Mutations in a minibinder designed against a T9SS type A sorting domain

The target is a T9SS type A sorting domain-containing protein from Clostridiaceae bacterium.

Target sequence: MIEYKLTRPAIVWFSVHNNIGQPMRRTNQRSLNTGQHNETIPMGGLPVGTYTVYVHVDDMVMSRVLVKR

Starting binder sequence: DELELPDEPELEDLSEDEDDEFAKEFHAGDPNVEFIKASREKNMLIAEYKYSSGNIYLTIIIKEKDGLRVIMKNLNDPEPSIQIEIFFRKAQ

In silico complex, binder last:
Amino acid sequence: MIEYKLTRPAIVWFSVHNNIGQPMRRTNQRSLNTGQHNETIPMGGLPVGTYTVYVHVDDMVMSRVLVKR
Amino acid sequence: DELELPDEPELEDLSEDEDDEFAKEFHAGDPNVEFIKASREKNMLIAEYKYSSGNIYLTIIIKEKDGLRVIMKNLNDPEPSIQIEIFFRKAQ
């Protein structure tokens, strides 16, 4: 579960890529209001290991390497 | 099935050269963004990026007890200046 807060309305979605850059999961785009939000990315069926998670907020994109245990 | 931060050096243990590389990881592989610089203020690592749209964004990385708090702020946006705040949890 990823916790995040928006200070203005935005369209938010997530994607998950494996350690060689292949896309494995993505969430639906959500049109969200200002405030606190949570996202649970479905990781079921994926191997234990390292993934890059991309966070899309309108035109902004941020990524972070995270670990599934 | 939870995603957690990997084992990595603590933010306060990084040298100035390591600050740039740490900050670049938050936008790795994105062809639409150019890393400008990273700097420190107190307990924050502040990274500046330029998007192909011409917008300048700050990614502010704050170490907390249980993880990293990351804030993205559009410098071209008069108000509000903060667009998203995300918390990435460390493994327990």

All structures and binding outcomes described here are computed predictions, not measurements.

The first mutant of the binder, E85A/F87M/F88E, is strongly disfavored by the calculation relative to the starting design, which serves as the baseline. No reliable complex is predicted. In the baseline, binder Glu85 and Phe87 pair through their backbones with target Lys5 and Glu3, while Phe88, on the same strand, rests against target Met62, Arg64 and Leu66. A charge in that largely nonpolar site is a plausible cause, though it is not tested alone.

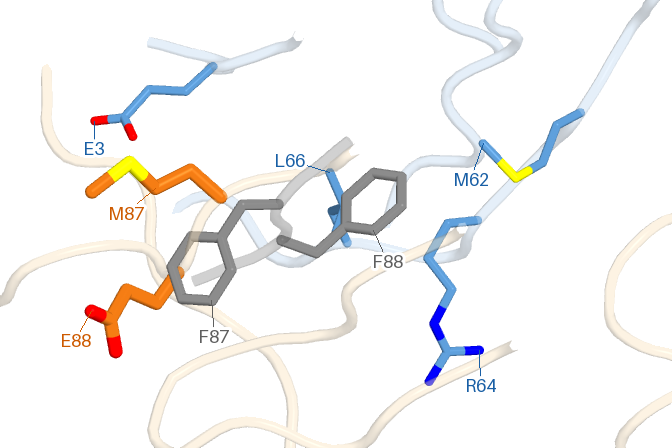
F88E and F87M laid onto the baseline pose near target Glu3, Met62, Arg64 and Leu66, with old side chains gray, new ones orange and target residues blue. In every panel, a dashed line is a polar contact in that particular model; the text follows the consensus of the predictions, so the two can differ.

With D1E/L3I/F87W, computed binding falls sharply and the placement of the binder becomes uncertain. Binder Asp1 originally forms a salt bridge with target Lys68, and binder Leu3 lies against target Met43, Leu66 and Lys68. Two of the mutations are chemically mild, and the baseline contacts do not explain so large a loss.

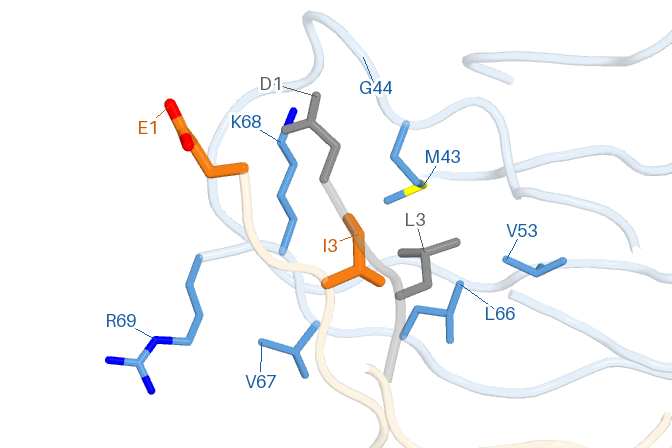
L3I and D1E near target Met43, Leu66 and Lys68.

H27L/M44R/I84V leaves computed binding about the same, and the baseline stands. Binder Leu27 lacks the histidine's hydrogen bond to the target Val61 backbone and its packing on target Met62. The smaller Val84 keeps target Leu6 but no longer reaches Tyr4 or Val57, and binder position 44 has no stable contact in either form. New contacts elsewhere, including a hydrogen bond from binder Ser53 to target Asp59, may compensate.

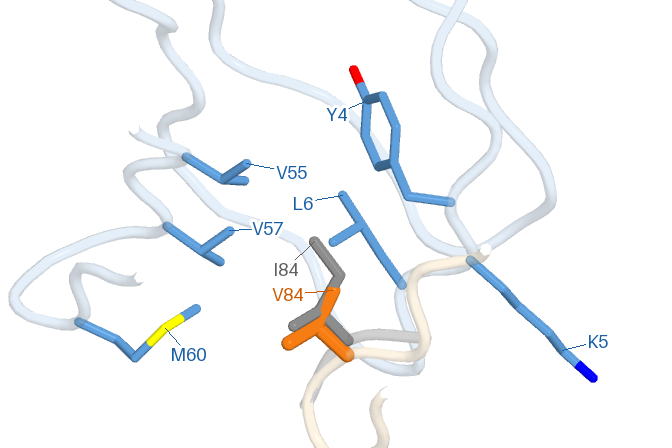
I84V beside target Tyr4, Leu6 and Val57.

The calculation disfavors D1A/L3F/F88Y. Binder Ala1 cannot form the salt bridge to target Lys68. Binder Phe3 retains target Met43 and Lys68 but loses Leu66, and binder Tyr88 retains only target Arg64. Binder Leu5 also comes away from target Arg64 and Leu66, suggesting that the larger side chains disturb the hydrophobic cluster around the latter.

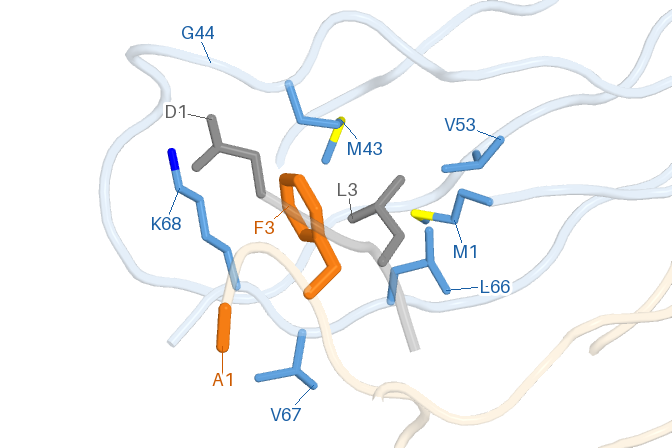
L3F and D1A near target Met43, Leu66 and Lys68.

Computed binding also goes down with F22D/H27F/P80S. Binder Phe27 lies against target Val61 and Met62, but its ring cannot make the hydrogen bond that histidine does. Binder Ser80 loses the backbone hydrogen bond to target Arg8, and Asp22 gives up a marginal contact with target Arg64. Since Leu27 also lacks the histidine's bond, with no net cost in that mutant, its loss is an incomplete explanation.

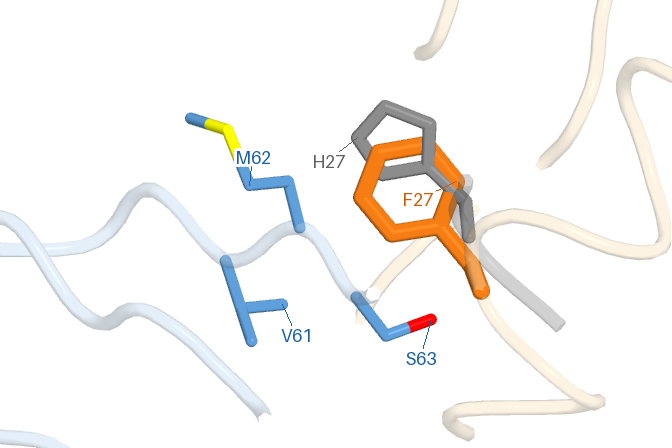
H27F beside target Val61, Met62 and Ser63.

L3Q/F26I is disfavored by the calculation, and the binder shifts on the target. Polar Gln3 holds none of the leucine's contacts. Binder Phe26 both packs against target Met62 and Arg64 and hydrogen-bonds through its backbone to Ser63, whereas Ile26 only grazes that serine. Binder Glu4 also loses its links to target Val67 and Arg69. The mutations appear to loosen two anchors along the same target strand.

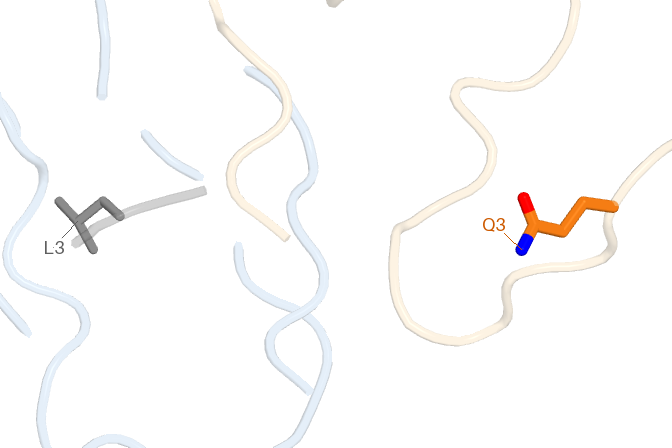
L3Q with the old binder laid onto the new pose, where no target residue is near enough to be drawn.

For L68A/M72F/P80M, computed binding drops steeply and no dependable pose emerges. In the baseline, binder Leu68 is only just in reach of target Arg64, Met72 sits against target Met60 and Met62, and Pro80 hydrogen-bonds through its backbone to target Arg8. A rigid ring may fit poorly between the methionines, or the loop may need its proline; this mutant cannot distinguish the two.

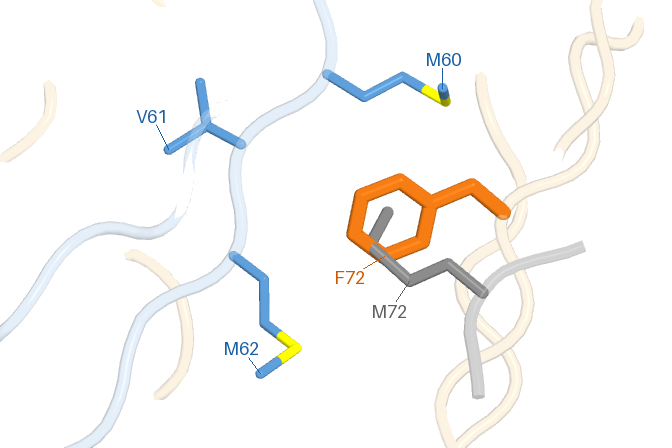
M72F beside target Met60, Val61 and Met62.

Y57M/V70N lowers computed binding. Binder Met57 still touches target Met60 and binder Asn70 still touches target Met62, so the contacts alone do not account for the decline. One possibility is that a polar amide is a poorer neighbor than valine for the nonpolar methionine.

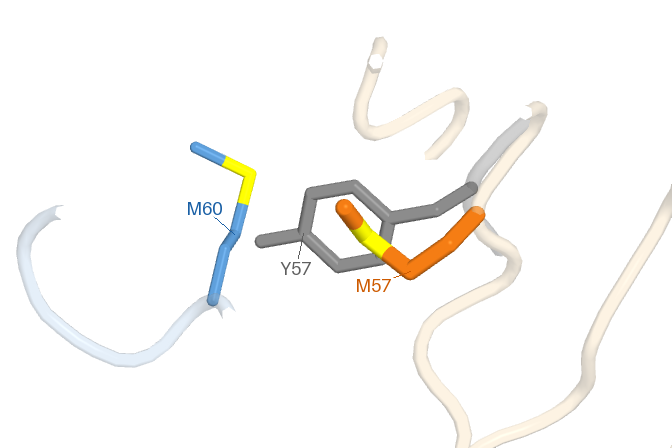
Y57M beside target Met60.

D1S/I82L/E85K is heavily disfavored by the calculation, which finds no convincing complex. Serine removes the binder charge that pairs with target Lys68. Binder Ile82 normally packs against and hydrogen-bonds to target Thr7. Binder Lys85 would put a positive charge opposite target Lys5, so repulsion is conceivable, although it would not explain the earlier result with Ala85.

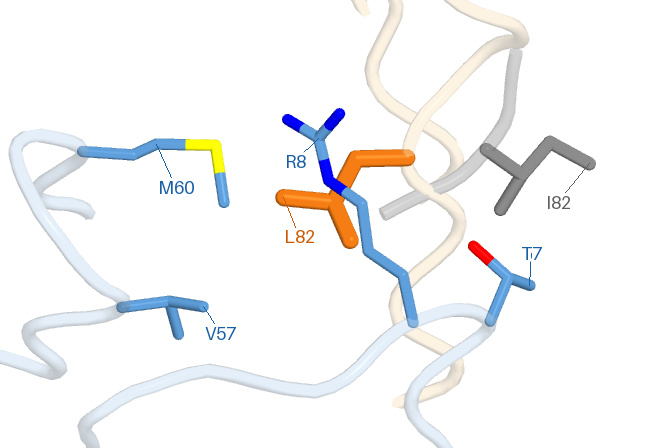
I82L near target Thr7 and Arg8.

Computed binding is essentially unchanged by M72V/E85Q/I86V, so the starting design remains the baseline. Binder Gln85 preserves the backbone pairing with target Lys5, suggesting that a negative charge is not required here. Both valines shed a contact: binder Val72 keeps target Met60 but not Met62, and binder Val86 keeps target Tyr4 and Met62 but not Val55. This much trimming appears to be tolerated.

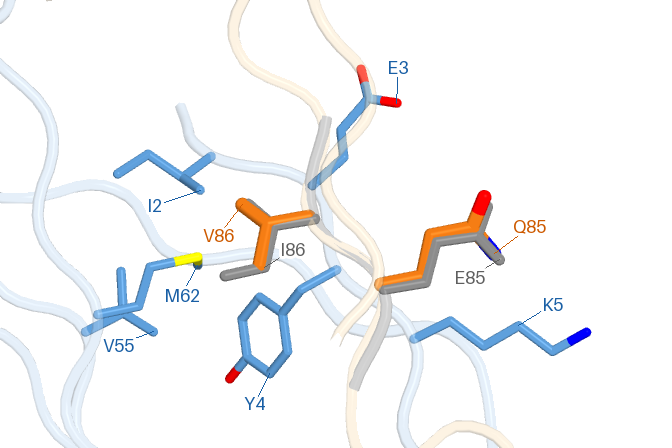
I86V and E85Q near target Tyr4, Lys5, Val55 and Met62.

The calculation is indifferent to D17E/Y57F. Binder position 17 makes no lasting contact with either side chain. Binder Phe57 loses steady contact with target Met60, while binder Phe22 settles against target Arg64. The tyrosine hydroxyl seems to contribute little.

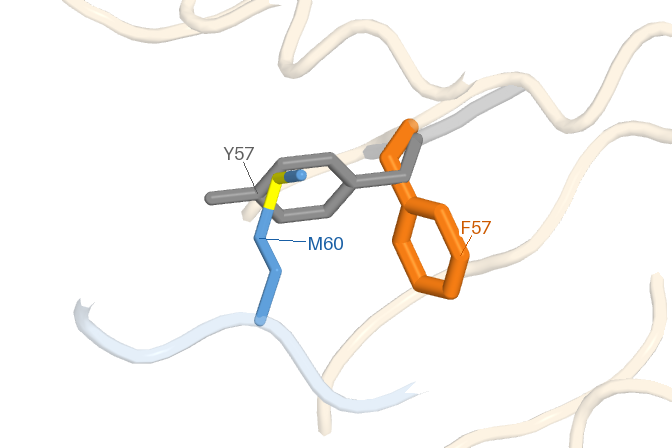
Y57F beside target Met60.

With E4M/L68M/V70F, computed binding goes down. Binder Met4 keeps the backbone pairing with target Val67 and trades the salt bridge to target Arg69 for packing, while Met68 remains peripheral. Binder Phe70 contacts target Met62, but binder Phe26 and Ile86 both lose that residue. The bulky ring may be crowding out the methionine's other partners.

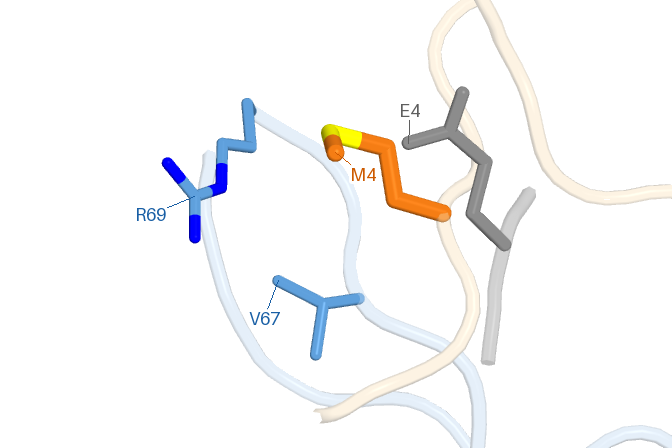
E4M beside target Val67 and Arg69.

Y57F/Q83F makes no appreciable difference to computed binding. Binder Phe57 touches target Met60 in this model. Binder Phe83 keeps the glutamine's hydrogen bonds to target Thr7 and its contact with Met60, and also reaches target Arg8 and Val57. The site evidently has room for a nonpolar group, but the added contacts bring no net gain and the mutant is not retained.

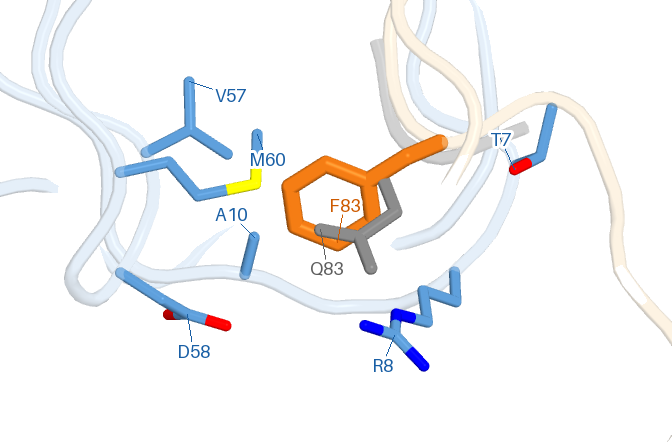
Q83F among target Thr7, Arg8, Val57 and Met60.

D30N/M72L/P80I brings a large fall in computed binding, with no trustworthy pose to inspect. Binder Asp30 only brushes target Val61 in the baseline, whereas Met72 contacts target Met60 and Met62 and Pro80 bonds to target Arg8. Every mutant replacing Pro80 so far is disfavored, consistent with the proline shaping its loop, though other mutations always accompany it.

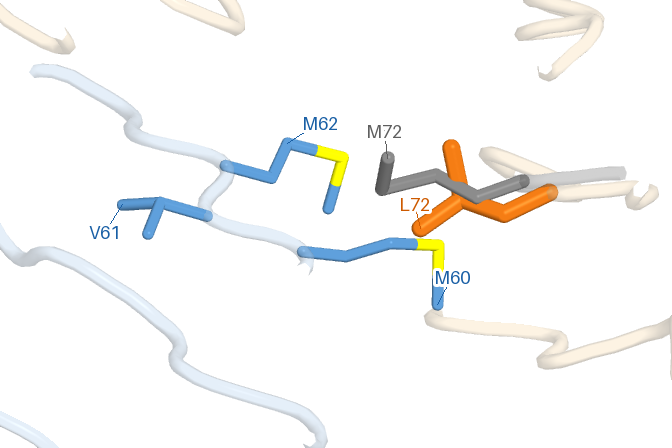
M72L beside target Met60, Val61 and Met62.

L5I/E8A/F26H is disfavored by the calculation. Binder Ile5 keeps the leucine's contacts, but Ala8 loses the salt bridge to target Arg64. Binder His26 keeps target Met62 and adds a hydrogen bond to the Ser63 backbone, yet no longer packs on Arg64. Binder Glu25 also loses its salt bridge to that arginine, and binder Leu3 and Phe88 leave target Leu66. New contacts apparently cannot offset the weaker hold on these two target residues.

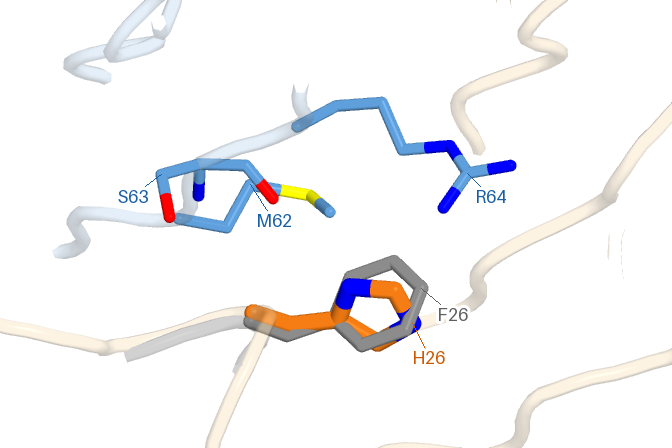
F26H beside target Met62, Ser63 and Arg64.

E4V/A28E/E79L is favored by the calculation and becomes the baseline. Binder Val4 keeps the backbone pairing with target Val67 and packs on Arg69 in place of the salt bridge. Binder Glu28, like the alanine, only skims target Tyr54 and Ser63, and Leu79 comes just within reach of target Arg8. Binder Phe22 gains target Arg64 while Phe88 loses target Met62. Valine's preference for strands may help, since Met4 makes the same contacts in a disfavored mutant, but the contacts do not clearly explain the gain.

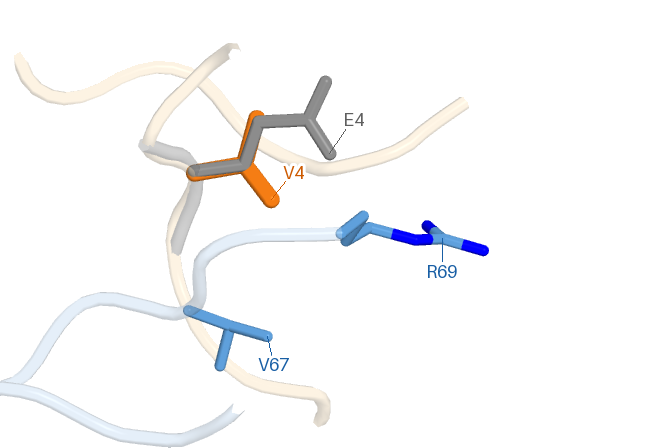
E4V beside target Val67 and Arg69.

Against this baseline, M72W/S81N/E85P sends computed binding far down and yields no credible complex. Proline lacks the amide hydrogen used in strand pairing, so binder Pro85 probably disrupts the link to target Lys5. Binder Trp72 may also be too large for the space by target Met60 and Met62. The replaced Ser81 has only slight contact with target Thr7 and Arg8.

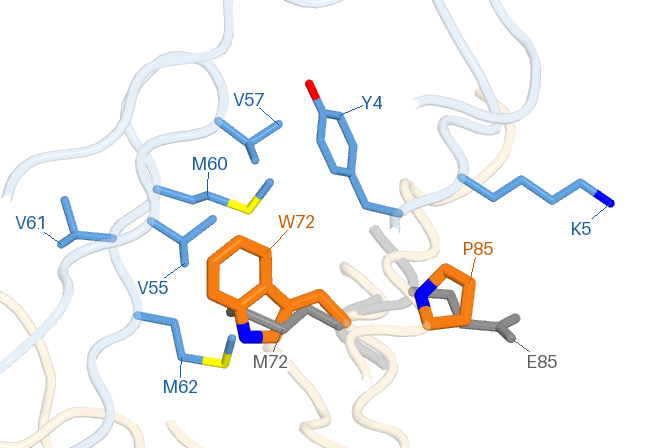
M72W and E85P near target Lys5, Met60 and Met62.

Computed binding goes up with D30I/E41K/I84A, and these mutations are carried into the baseline. Where aspartate hardly meets target Val61, binder Ile30 packs against target Tyr54, Val61 and Met62. Binder Ala84 keeps target Val57 but gives up Tyr4 and Leu6, and binder position 41 stays off the interface. Covering a hydrophobic patch with isoleucine is the likeliest source of the gain, although it is not isolated. As with Val84, a smaller side chain at 84 appears acceptable.

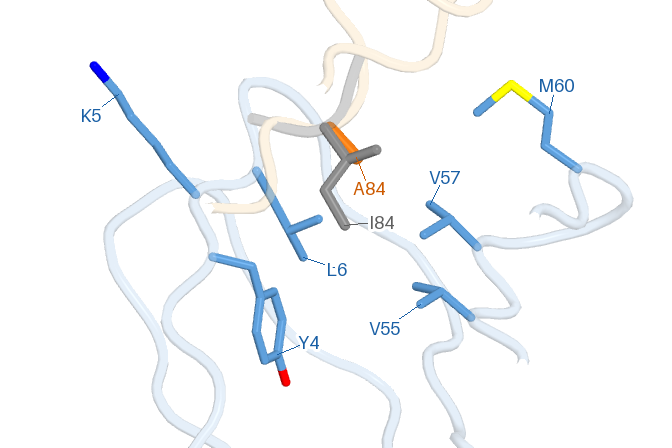
I84A near target Tyr4, Leu6 and Val57.

The calculation favors Y57Q/Q83L, which becomes the baseline in turn. Binder Gln57 stays against target Met60 but loses a hydrogen bond that the tyrosine makes to target Asp59 in the preceding baseline. Binder Leu83 keeps the backbone pairing with target Thr7 and the Met60 contact, and adds packing on target Arg8. Binder Asn74 also gains target Met60, and binder Glu25 a backbone hydrogen bond to target Ser63. Closer packing around Met60 may be responsible, but the neutral mutant with Phe83 suggests that hydrophobicity at 83 is not enough by itself.

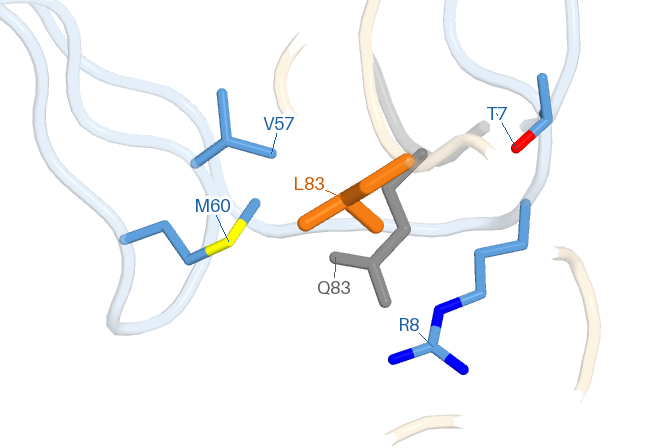
Q83L among target Thr7, Arg8, Val57 and Met60.

The best design overall carries E4V, A28E, D30I, E41K, Y57Q, E79L, Q83L and I84A. Its predicted binding is far better than that of the starting design, and its interface is modelled with confidence.

Final binder sequence: DELVLPDEPELEDLSEDEDDEFAKEFHEGIPNVEFIKASRKKNMLIAEYKYSSGNIQLTIIIKEKDGLRVIMKNLNDPLPSILAEIFFRKAQ

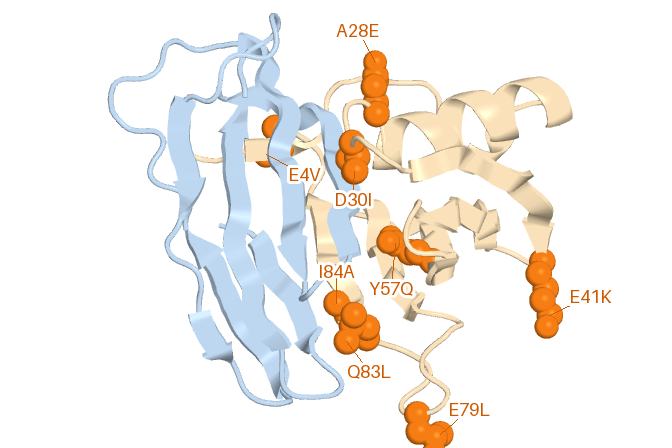
The final complex, with the target pale blue, the binder pale orange and side chains that differ from the start shown as orange spheres.

For this target, the predictions favor backbone pairing at two sites: binder residues 83, 85 and 87 with target Thr7, Lys5 and Glu3, and binder residues 4 and 26 with target Val67 and Ser63. They favor nonpolar cover for target Met60, Val61 and Met62, supplied by binder Phe26, Ile30, Val70, Met72 and Leu83, and for target Leu66, supplied by binder Leu3, Leu5 and Phe88. Acidic binder residues suit the target's arginines, with Glu8 and Glu25 at Arg64 and Asp77 at Arg8, although the salt bridge to Arg69 appears dispensable. Binder position 84 can be small, and 57 need not be aromatic.

The predictions weigh against replacing binder Leu3, Phe26, Val70, Pro80 or Phe88, against aromatic rings at 72, and against proline within the pairing strand. Because every mutant combines several mutations, these preferences are inferences from computed patterns.